Sequence changes in a minibinder against a DUF6950 family protein

The target is a DUF6950 family protein from Euryhalocaulis caribicus.

Target sequence: MKRREDWEQRLHAWHRETLNVPHDWGRNNCAFRAAGAIKAMTGEDLAKGFRVKVRSKKGFTKLMRDEGWDTLEDIADAFLTRTERPLRGDLVMLEGPNGDFFGIKVGKTAVGPTQRGLEHVSMLQMKAAWRVGENA

Starting binder sequence: SEFLSSEKVDELMGIISKLAQDEENKEIAKELLRELKERASKEDLLDAAFDNKYFQYNKDSDKFLNIIKE

Predicted complex (target, then binder):
């Protein structure tokens, strides 16, 4: 997949738009939220075939089982390539008090869903990262 | 030419973003951003903008982002 020419503007717009969208296992869990950011930057929705299948936490668990994914990392590995040097706009896995979650690196921090909503998280919490986009 | 440290760019971006929350100061905030742009790398400016939550709440933040990217 390829980042759009204006991907930084689209990432910024995504961040502003999702500040007001509450967590929802059917529409706005951490994986679908991250897929939304990737869609903003690239135009490709990695969650497309899955959004209609998930309406609850049980539905998300069933999807993971049906696809053979044991962890959130397995989901990211299925669509993206790992990187040791994440750049702005790349997908990261962050450690939080309620477990690991996806975020997007935006600068020296990442943004991701916390208990209070979408917040900036230190990159020191990063456990893994994946490249978003194959070109400049 | 001497660029400001990334820490100073973060600080000044925060000040500019807070100033821009007030409509009467919006144009002054844009001019200050253009001056900061002359003294900072584009990558430091983008990091500072994206890391700053007051930048995200600014209704003209898309215009400020365009200034950074010019």
């Amino acid at each position: 997949m390829k980042r759009r020419e204006d991907w930084e503007q689209r990432l910024h717009a995504w961040h502003r738009e999702t500040l007001n969208v509450p967590h929802d296992w059917g529409r706005n869990n951490c994986a679908f939220r991250a897929a939304g950011a990737i869609k903003a930057m690239t135009g490709e929705d990695l969650a497309k075939g899955f959004r209609v299948k998930v309406r609850s936490k049980k539905g998300f668990t069933k999807l993971m089982r049906d696809e053979g994914w044991d962890t959130l990392e397995d989901i990211a590995d299925a669509f993206l390539t790992r990187t040791e040097r994440p750049l702005r706009g790349d997908l990261v896995m962050l450690e939080g008090p309620n477990g690991d979650f996806f975020g997007i690196k935006v600068g020296k921090t990442a943004v991701g869903p916390t208990q209070r909503g979408l917040e900036h998280v230190s990159m020191l919490q990063m456990k893994a990262a994946w490249r978003v986009g194959e070109n400049a | 030419s001497e660029f400001l440290s990334s820490e100073k760019v973060d600080e000044l971006m925060g000040i500019i973003s807070k100033l821009a929350q007030d409509e009467e100061n919006k144009e002054i905030a844009k001019e200050l951003l253009r001056e900061l742009k002359e003294r900072a790398s584009k990558e430091d400016l983008l990091d500072a903008a994206f890391d700053n939550k007051y930048f995200q709440y600014n209704k003209d933040s898309d215009k400020f982002l365009n200034i950074i990217k010019e």

All structures and binding effects described here are inferred by computation, and none has been observed experimentally.

1. When introduced into the starting binder, p.Phe50Ser is predicted to impair binding to the target. Phe50, in binder helix 3, packs against target residues Glu8, Leu11, His12, Arg88 and Val106. Serine keeps the Val106 contact and hydrogen bonds to His12, but is too small to reach the rest. Binder helix 4 also adjusts: Phe55 leaves target His12, Gln56 trades its hydrogen bonds to target His12 and Arg16 for packing on His12, and Tyr57 gains contact with target His15 and His120. The new contacts apparently cannot replace a large ring that bridges separate parts of the target. The starting design remains the current lead.

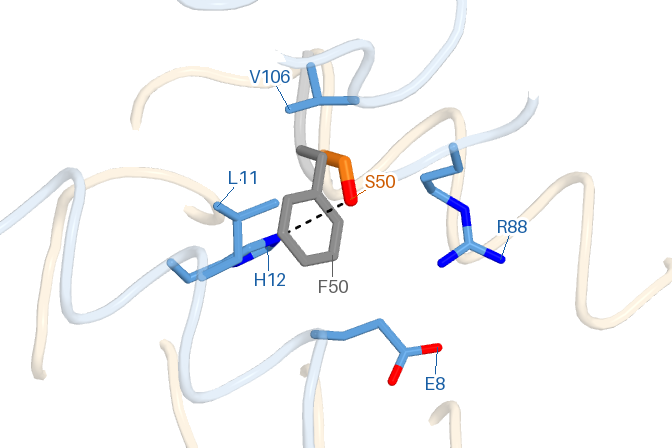
The p.Phe50Ser change, with the old side chain in gray, the new one in orange, and target Glu8, Leu11, His12, Arg88 and Val106 in blue. Each close-up shows one of several predicted models, with close polar atoms joined by dashes; the text goes by what most predictions agree on, which may be fewer bonds.

2. The variant containing p.Lys53Pro is predicted to bind the target with about the same tightness as the current lead. Lysine and proline at this position in binder helix 4 both only graze target His120, so little contact is at stake. Binder Gln56 loses its hydrogen bond to target His12 without evident cost. The change is not kept.

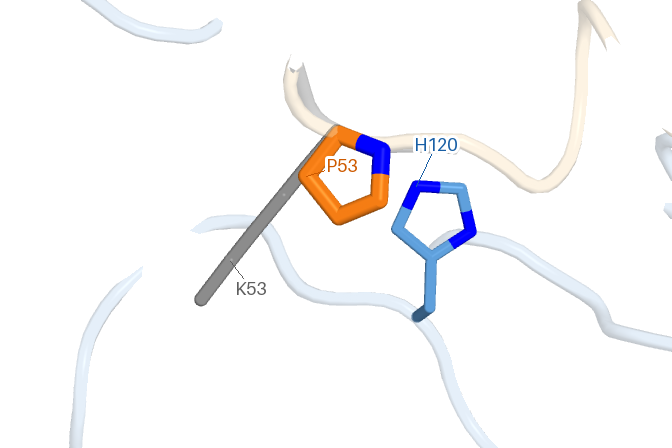
Close-up of p.Lys53Pro beside target His120.

3. The binder is next modified by p.Tyr57Glu, and its predicted affinity holds steady. Tyr57, in binder helix 4, rests on target Leu19, whereas glutamate makes only marginal contact with Leu19 and Arg16 and forms no salt bridge. Binder Ser61 stops packing on target His12, and binder Asn66 loses its hydrogen bond to target Gln9. The aromatic ring seems dispensable here, and the current lead is unchanged.

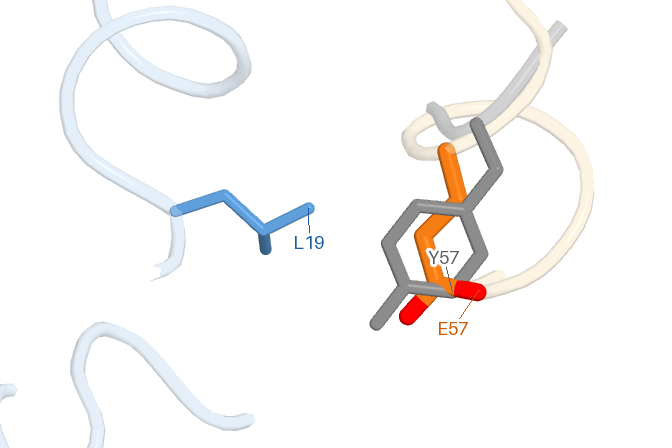
Close-up of p.Tyr57Glu beside target Leu19.

4. Introduced together, p.Lys53Pro + p.Tyr57Lys are predicted to improve binding. Pro53 again only grazes target His120, and Lys57 gives up the tyrosine's packing on target Leu19 for light contact with Leu19 and Arg16. The backbone of neighboring binder residue Asn58 gains a hydrogen bond to target Arg16, while binder Ser61 stops packing on target His12. The pair may settle helix 4 and the following loop against Arg16. Proline alone is neutral in variant 2, but Lys57 is not tested alone, so its own effect cannot be separated from a joint one. This variant becomes the current lead.

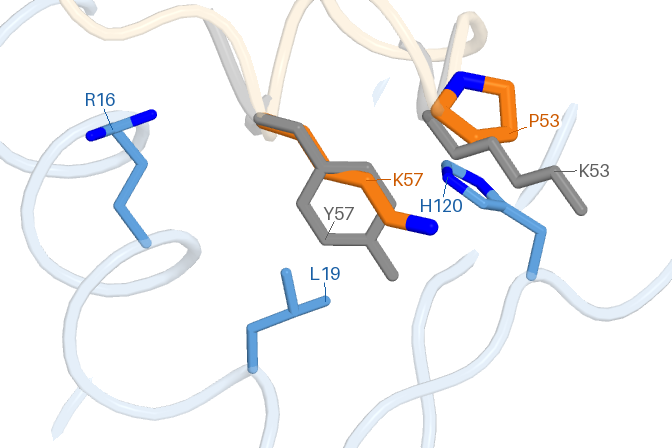
Close-up of p.Lys53Pro + p.Tyr57Lys with target Arg16, Leu19 and His120.

5. The variant containing p.Asp51Asn + p.Lys59Leu is predicted to bind far more loosely. Asp51, in binder helix 3, packs along the target loop Gly107–Thr109 and hydrogen bonds to the backbone of Lys108 and Thr109 and to the Thr109 side chain. Asparagine retains only the bond to that side chain. Position 59, in a binder loop, stays at the fringe of target Arg16 with either residue. The backbones of binder Gln56 and Asn58 release Arg16, and new hydrogen bonds from binder Phe50, Ser61 and Lys69 do not compensate. A carboxylate suits a loop that presents backbone NH groups, so its loss is a plausible cause, although the changes are not separated. Neither is kept.

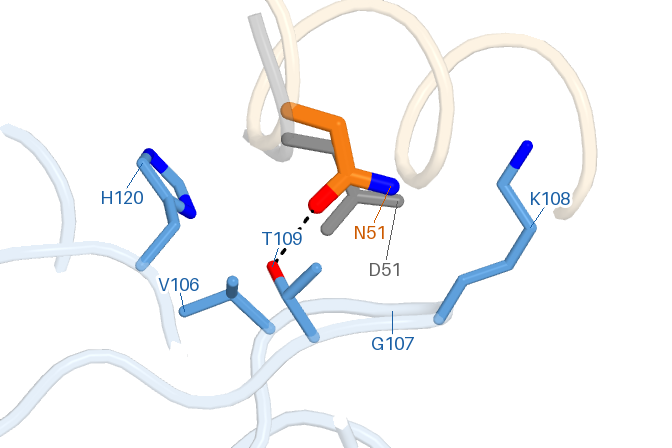
Close-up of p.Asp51Asn at the target segment Val106–Thr109, with target His120.

6. With p.Phe50Leu + p.Asp51Tyr, predicted affinity falls sharply. No reliable pose is obtained, so the new contacts are unknown. Leucine is smaller than the ring that spans target His12, Arg88 and Val106, and tyrosine puts a bulky, neutral group where aspartate fits the Gly107–Thr109 loop. Either could disrupt the hold of binder helix 3, and the current lead stands.

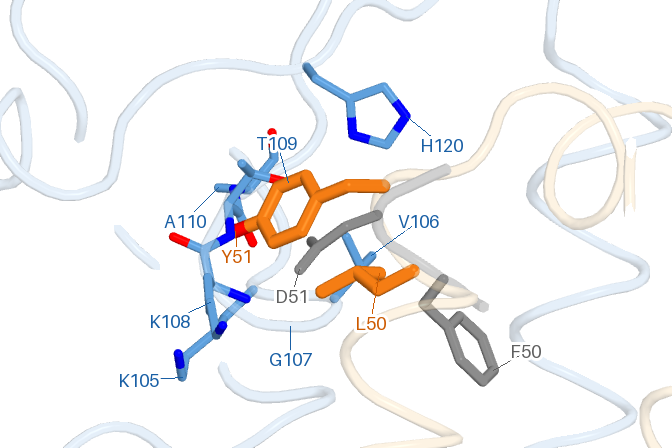
The p.Phe50Leu + p.Asp51Tyr variant superposed on the current lead's pose, with target Lys105–Ala110 and His120.

7. When introduced into the current lead, p.Lys69Leu is predicted to improve binding. Lys69, in binder helix 5, packs on target Glu8 and Gln9 and forms a salt bridge with Glu8. Leucine keeps the packing without the charge pair, and binder Ser61 gains a hydrogen bond to target Arg16. An exposed salt bridge often contributes little because water competes for its charges, and a less flexible, nonpolar side chain may cover this stretch of target helix at lower cost. The variant becomes the current lead, carrying Pro53, Lys57 and Leu69.

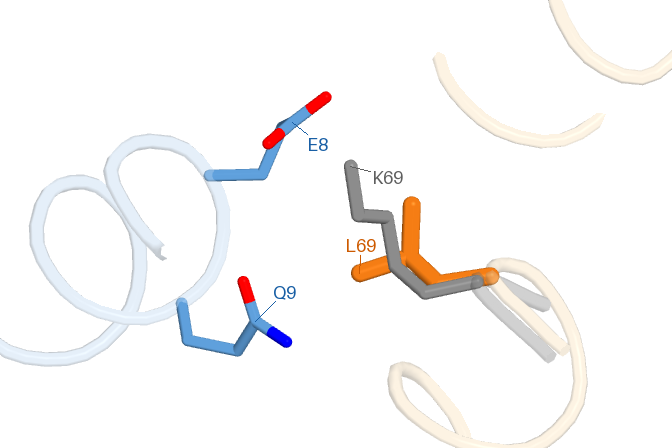
Close-up of p.Lys69Leu against target Glu8 and Gln9.

8. The variant containing p.Ser41Arg is predicted to bind much more loosely. Ser41 lies in the loop before binder helix 3 and has no persistent contact with the target, and the arginine variant cannot be placed with confidence. The contacts do not explain the loss. Serine often caps the start of a helix, so an effect on the binder's own fold is possible. Ser41 is retained.

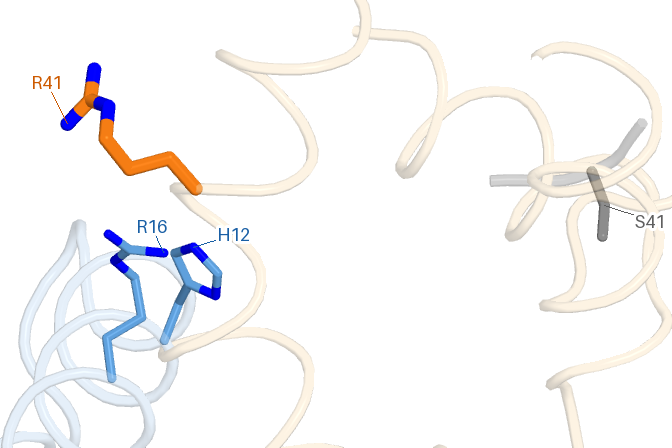
The p.Ser41Arg variant superposed on the current lead's pose, with target His12 and Arg16.

9. The binder is modified by p.Asp51Glu, and its predicted affinity falls steeply. Glutamate keeps the charge, the packing on target Gly107 and Lys108, and the hydrogen bonds to the backbone of Lys108 and Thr109. It loses the packing and side-chain hydrogen bond at Thr109 and touches target His120 instead. This single change indicates that negative charge is not sufficient: the loop appears to need the carboxylate at the shorter reach of aspartate. Asp51 is retained.

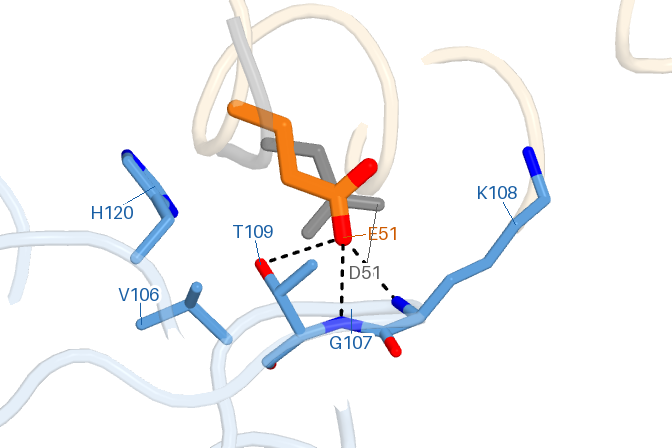
Close-up of p.Asp51Glu with target Val106–Thr109 and His120.

10. Introduced together, p.Leu46Asp + p.Leu69Phe are predicted to impair binding severely. Leu46, in binder helix 3, packs on target Arg88. Aspartate forms a salt bridge with that arginine but also lies near the like charge of target Glu8. Phe69 keeps the contacts with target Glu8 and Gln9 and extends to His12. The binder shifts: its Glu43 leaves target Arg88 for Lys105, its Asp10 loses a salt bridge with target Lys108, and its Lys42 pairs with target Glu8 while approaching the positive Arg88. Repulsion at position 46 or added bulk at position 69 could drive the movement. Neither change is kept.

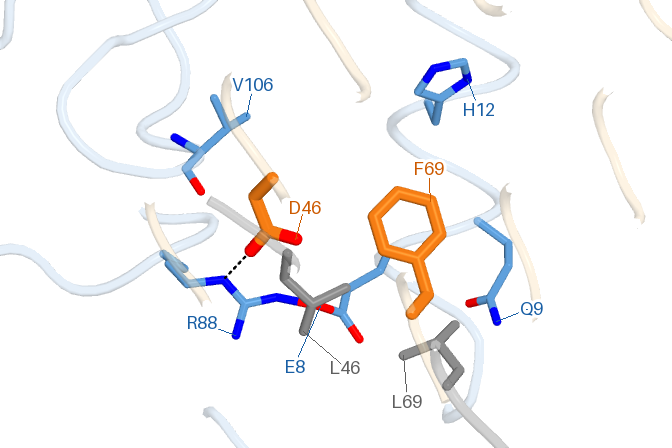
Close-up of p.Leu46Asp + p.Leu69Phe with target Glu8, Gln9, His12, Arg88 and Val106.

11. The variant containing p.Asp62Glu is predicted to bind with essentially unchanged tightness. Either acid at this position in binder helix 5 only brushes target His12. The extra methylene that is costly at position 51 seems harmless where no close fit is required. The current lead is unchanged.

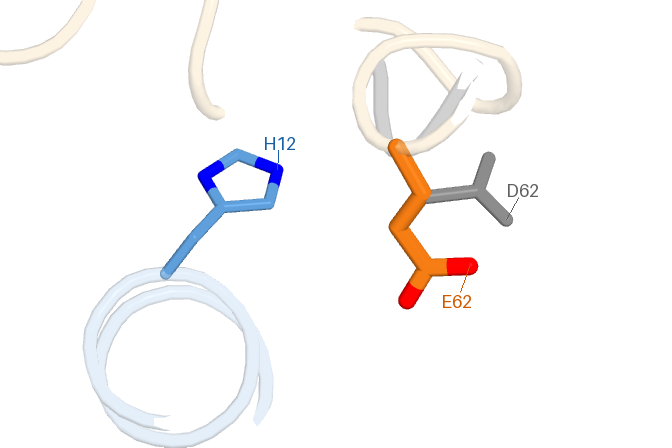
Close-up of p.Asp62Glu near target His12.

12. With p.Gln56Ile, predicted affinity rises. Like glutamine, isoleucine at this position in binder helix 4 packs on target His15 and hydrogen bonds through its backbone to target Arg16. The backbone of binder Lys57 now also bonds to Arg16, while binder Ser61 lets go of it. The glutamine side chain makes no hydrogen bond to the target in the design being modified, so a branched nonpolar group probably covers the histidine ring better at little cost. This variant becomes the current lead, adding Ile56 to the earlier changes.

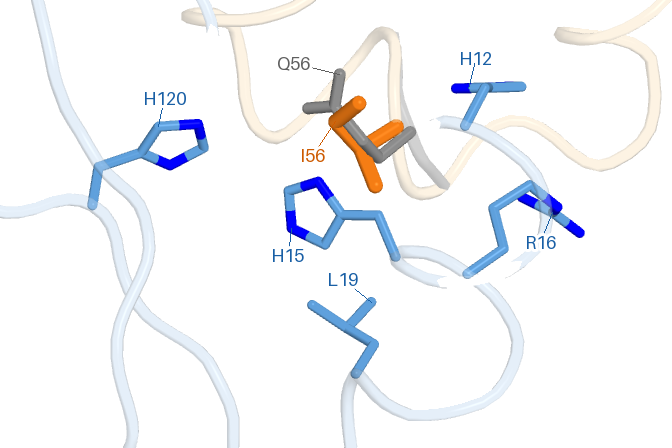
Close-up of p.Gln56Ile with target His12, His15, Arg16, Leu19 and His120.

13. When introduced into the current lead, p.Asp51Phe + p.Ser61Arg are predicted to impair binding greatly. Phe51 abandons the target's Gly107–Thr109 loop and packs on His120. Ser61, in binder helix 5, hydrogen bonds to target His12, whereas arginine lies against target Arg16, bringing like charges together. The pose moves, with binder Glu43 passing from target Arg88 to Gly107 and Lys108, and binder Asp10 losing its salt bridge to Lys108. Both changes look unfavorable, but their shares of the loss are unresolved. Neither is kept.

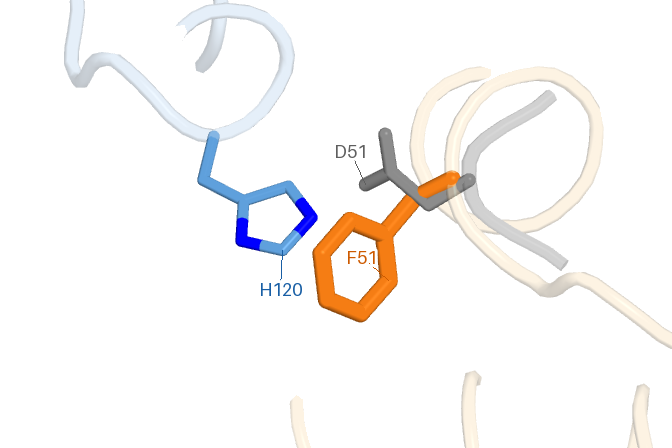
Close-up of p.Asp51Phe near target His120, with the earlier binder superposed on the new pose.

14. The variant containing p.Lys57Tyr + p.Leu65Arg is predicted to bind far more loosely. In the current lead, Lys57 packs on target Leu19 and bonds through its backbone to Arg16, and Leu65, in binder helix 5, packs on target Gln9 and His12. The variant yields no dependable pose. Tyr57 is accommodated in the starting design, which makes a long, charged side chain in place of Leu65 the likelier cause, though this is not isolated. The current lead stands.

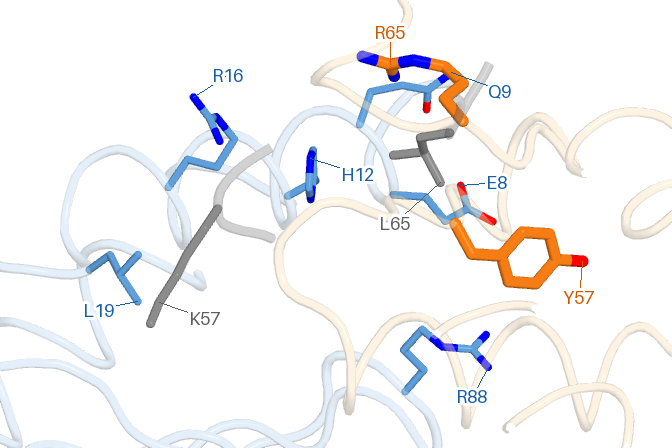
The p.Lys57Tyr + p.Leu65Arg variant superposed on the current lead's pose, with target Glu8, Gln9, His12, Arg16, Leu19 and Arg88.

15. The binder is modified by p.Pro53Lys + p.Ser61Gly, and its predicted affinity stays about level. Pro53 packs on target His120 in the current lead, and the restored lysine only skims it. Gly61 cannot make the serine's hydrogen bond to target His12. Unless the changes offset each other, neither contact is essential in this background. Pro53 and Ser61 are retained.

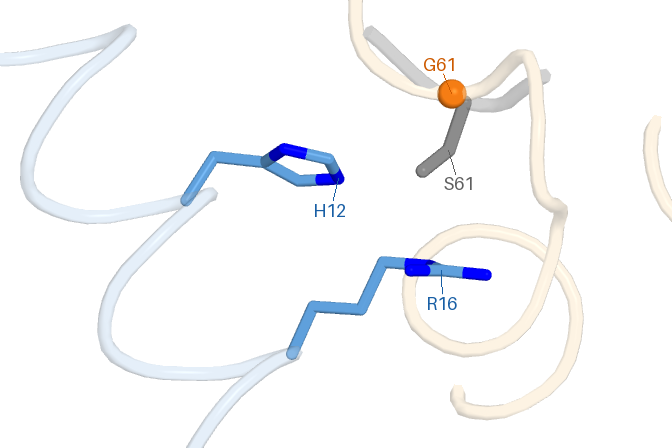
Close-up of p.Ser61Gly with target His12 and Arg16.

16. When introduced into the current lead, p.Glu7Lys has no appreciable predicted effect on binding. Glu7, in binder helix 1, lies at the edge of target Lys108, and lysine makes no lasting target contact. Binder Ser6 also loses its hydrogen bond to Lys108. Tolerance of this charge reversal suggests that these contacts are peripheral. The change is not kept.

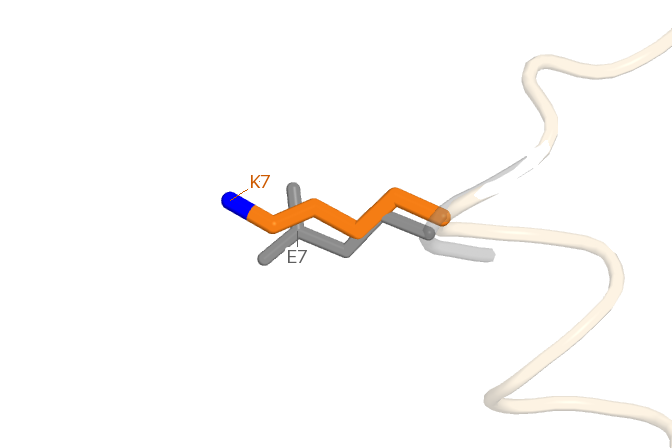
Close-up of p.Glu7Lys, with no target residue near enough to be drawn.

17. The variant containing p.Asn58Ala is predicted to bind about as tightly as the current lead. This binder loop residue hydrogen bonds to target Arg16 through its backbone, which alanine does equally well. Binder Lys57 loses its backbone bond to Arg16 as binder Ser61 gains a bond to it, suggesting that the arginine can switch among nearby partners. Asn58 is retained.

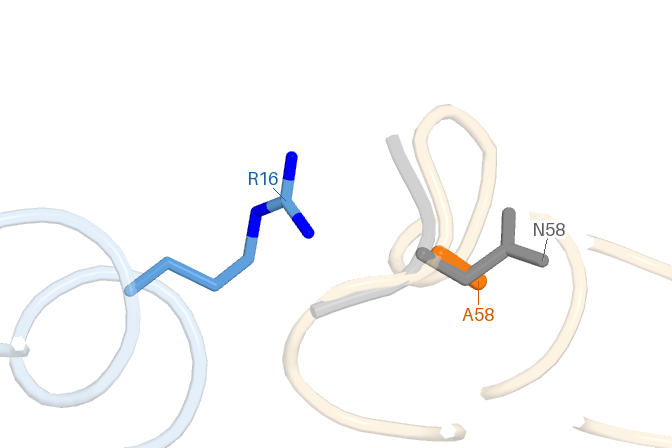
Close-up of p.Asn58Ala beside target Arg16.

18. With p.Glu38Lys, predicted affinity holds steady. Position 38, in binder helix 2, has no regular contact with the target as either residue, consistent with its indifference to charge. The current lead is unchanged.

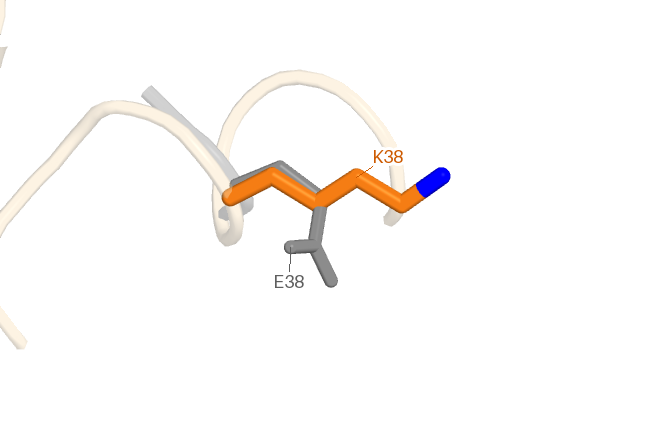
Close-up of p.Glu38Lys, which has no target residue close enough to show.

19. Introduced together, p.Glu43Asp + p.Phe55Glu are predicted to impair binding markedly. Asp43, in binder helix 3, preserves the glutamate's salt bridge and backbone hydrogen bond to target Arg88. Phe55, in binder helix 4, packs on target His12, whereas glutamate loses contact with the target. Binder Ile56 gains packing on target Arg16, and the backbone of binder Lys57 releases it. Loss of the aromatic ring is the more evident explanation, although a cost from the shorter acid at position 43 is not excluded. Neither change is kept.

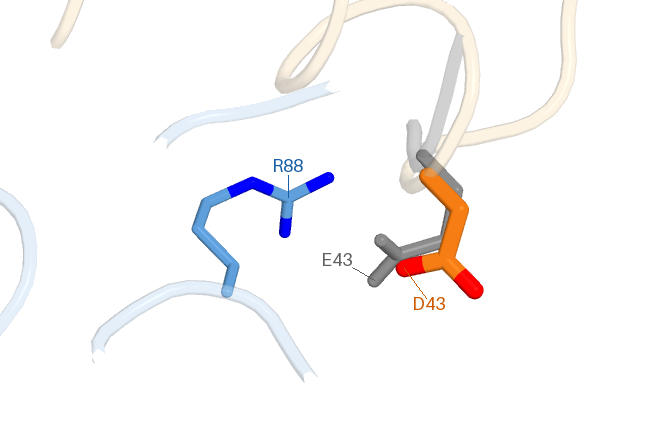
Close-up of p.Glu43Asp beside target Arg88.

The best design overall is variant 12, which carries p.Lys53Pro + p.Gln56Ile + p.Tyr57Lys + p.Lys69Leu. It is predicted to bind far better than the starting design, with a confidently modelled interface.

Final binder sequence: SEFLSSEKVDELMGIISKLAQDEENKEIAKELLRELKERASKEDLLDAAFDNPYFIKNKDSDKFLNIILE

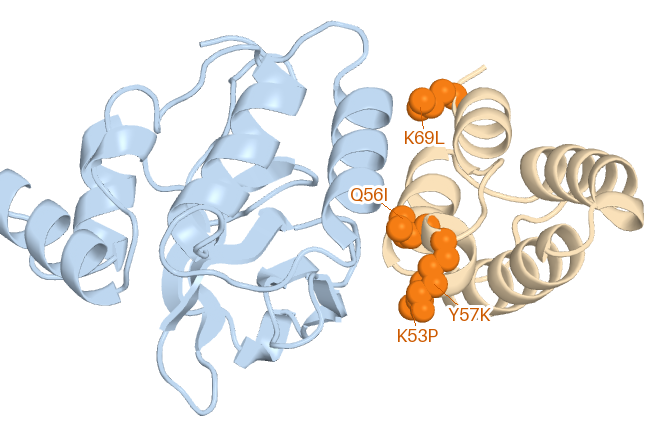
The whole final complex, with the target in pale blue, the binder in pale orange, and side chains that differ from the starting design as orange spheres.

For this target, the predictions favor an interface centered on binder helix 3. Position 50 calls for a large aromatic side chain spanning target Glu8, Leu11, His12, Arg88 and Val106. Position 51 calls for aspartate against the target's Gly107–Thr109 loop; every variant replacing it fares far worse, including the lone change to glutamate. Binder Glu43, Asp47 and Leu46 supply salt bridges and packing around target Arg88, and binder Asp10 pairs with target Lys108, although none is tested alone.

Along the target helix from Glu8 to Leu19, the predictions favor nonpolar cover: binder Ile56 on His15, Leu69 on Glu8 and Gln9 and, on evidence from paired changes, Phe55 and Leu65 on His12. Target Arg16 is met by the backbone of binder residues 56–58, with Lys57 favored in combination with Pro53. Binder positions 7, 38, 58 and 62 tolerate the substitutions tried.

The predictions argue against shrinking Phe50, altering the length or charge of Asp51, and placing arginine at binder position 41 despite its lack of steady target contact. With less certainty, they also disfavor an acid at position 46 near target Glu8, arginine at position 61 near target Arg16, and charged replacements for Phe55 or Leu65.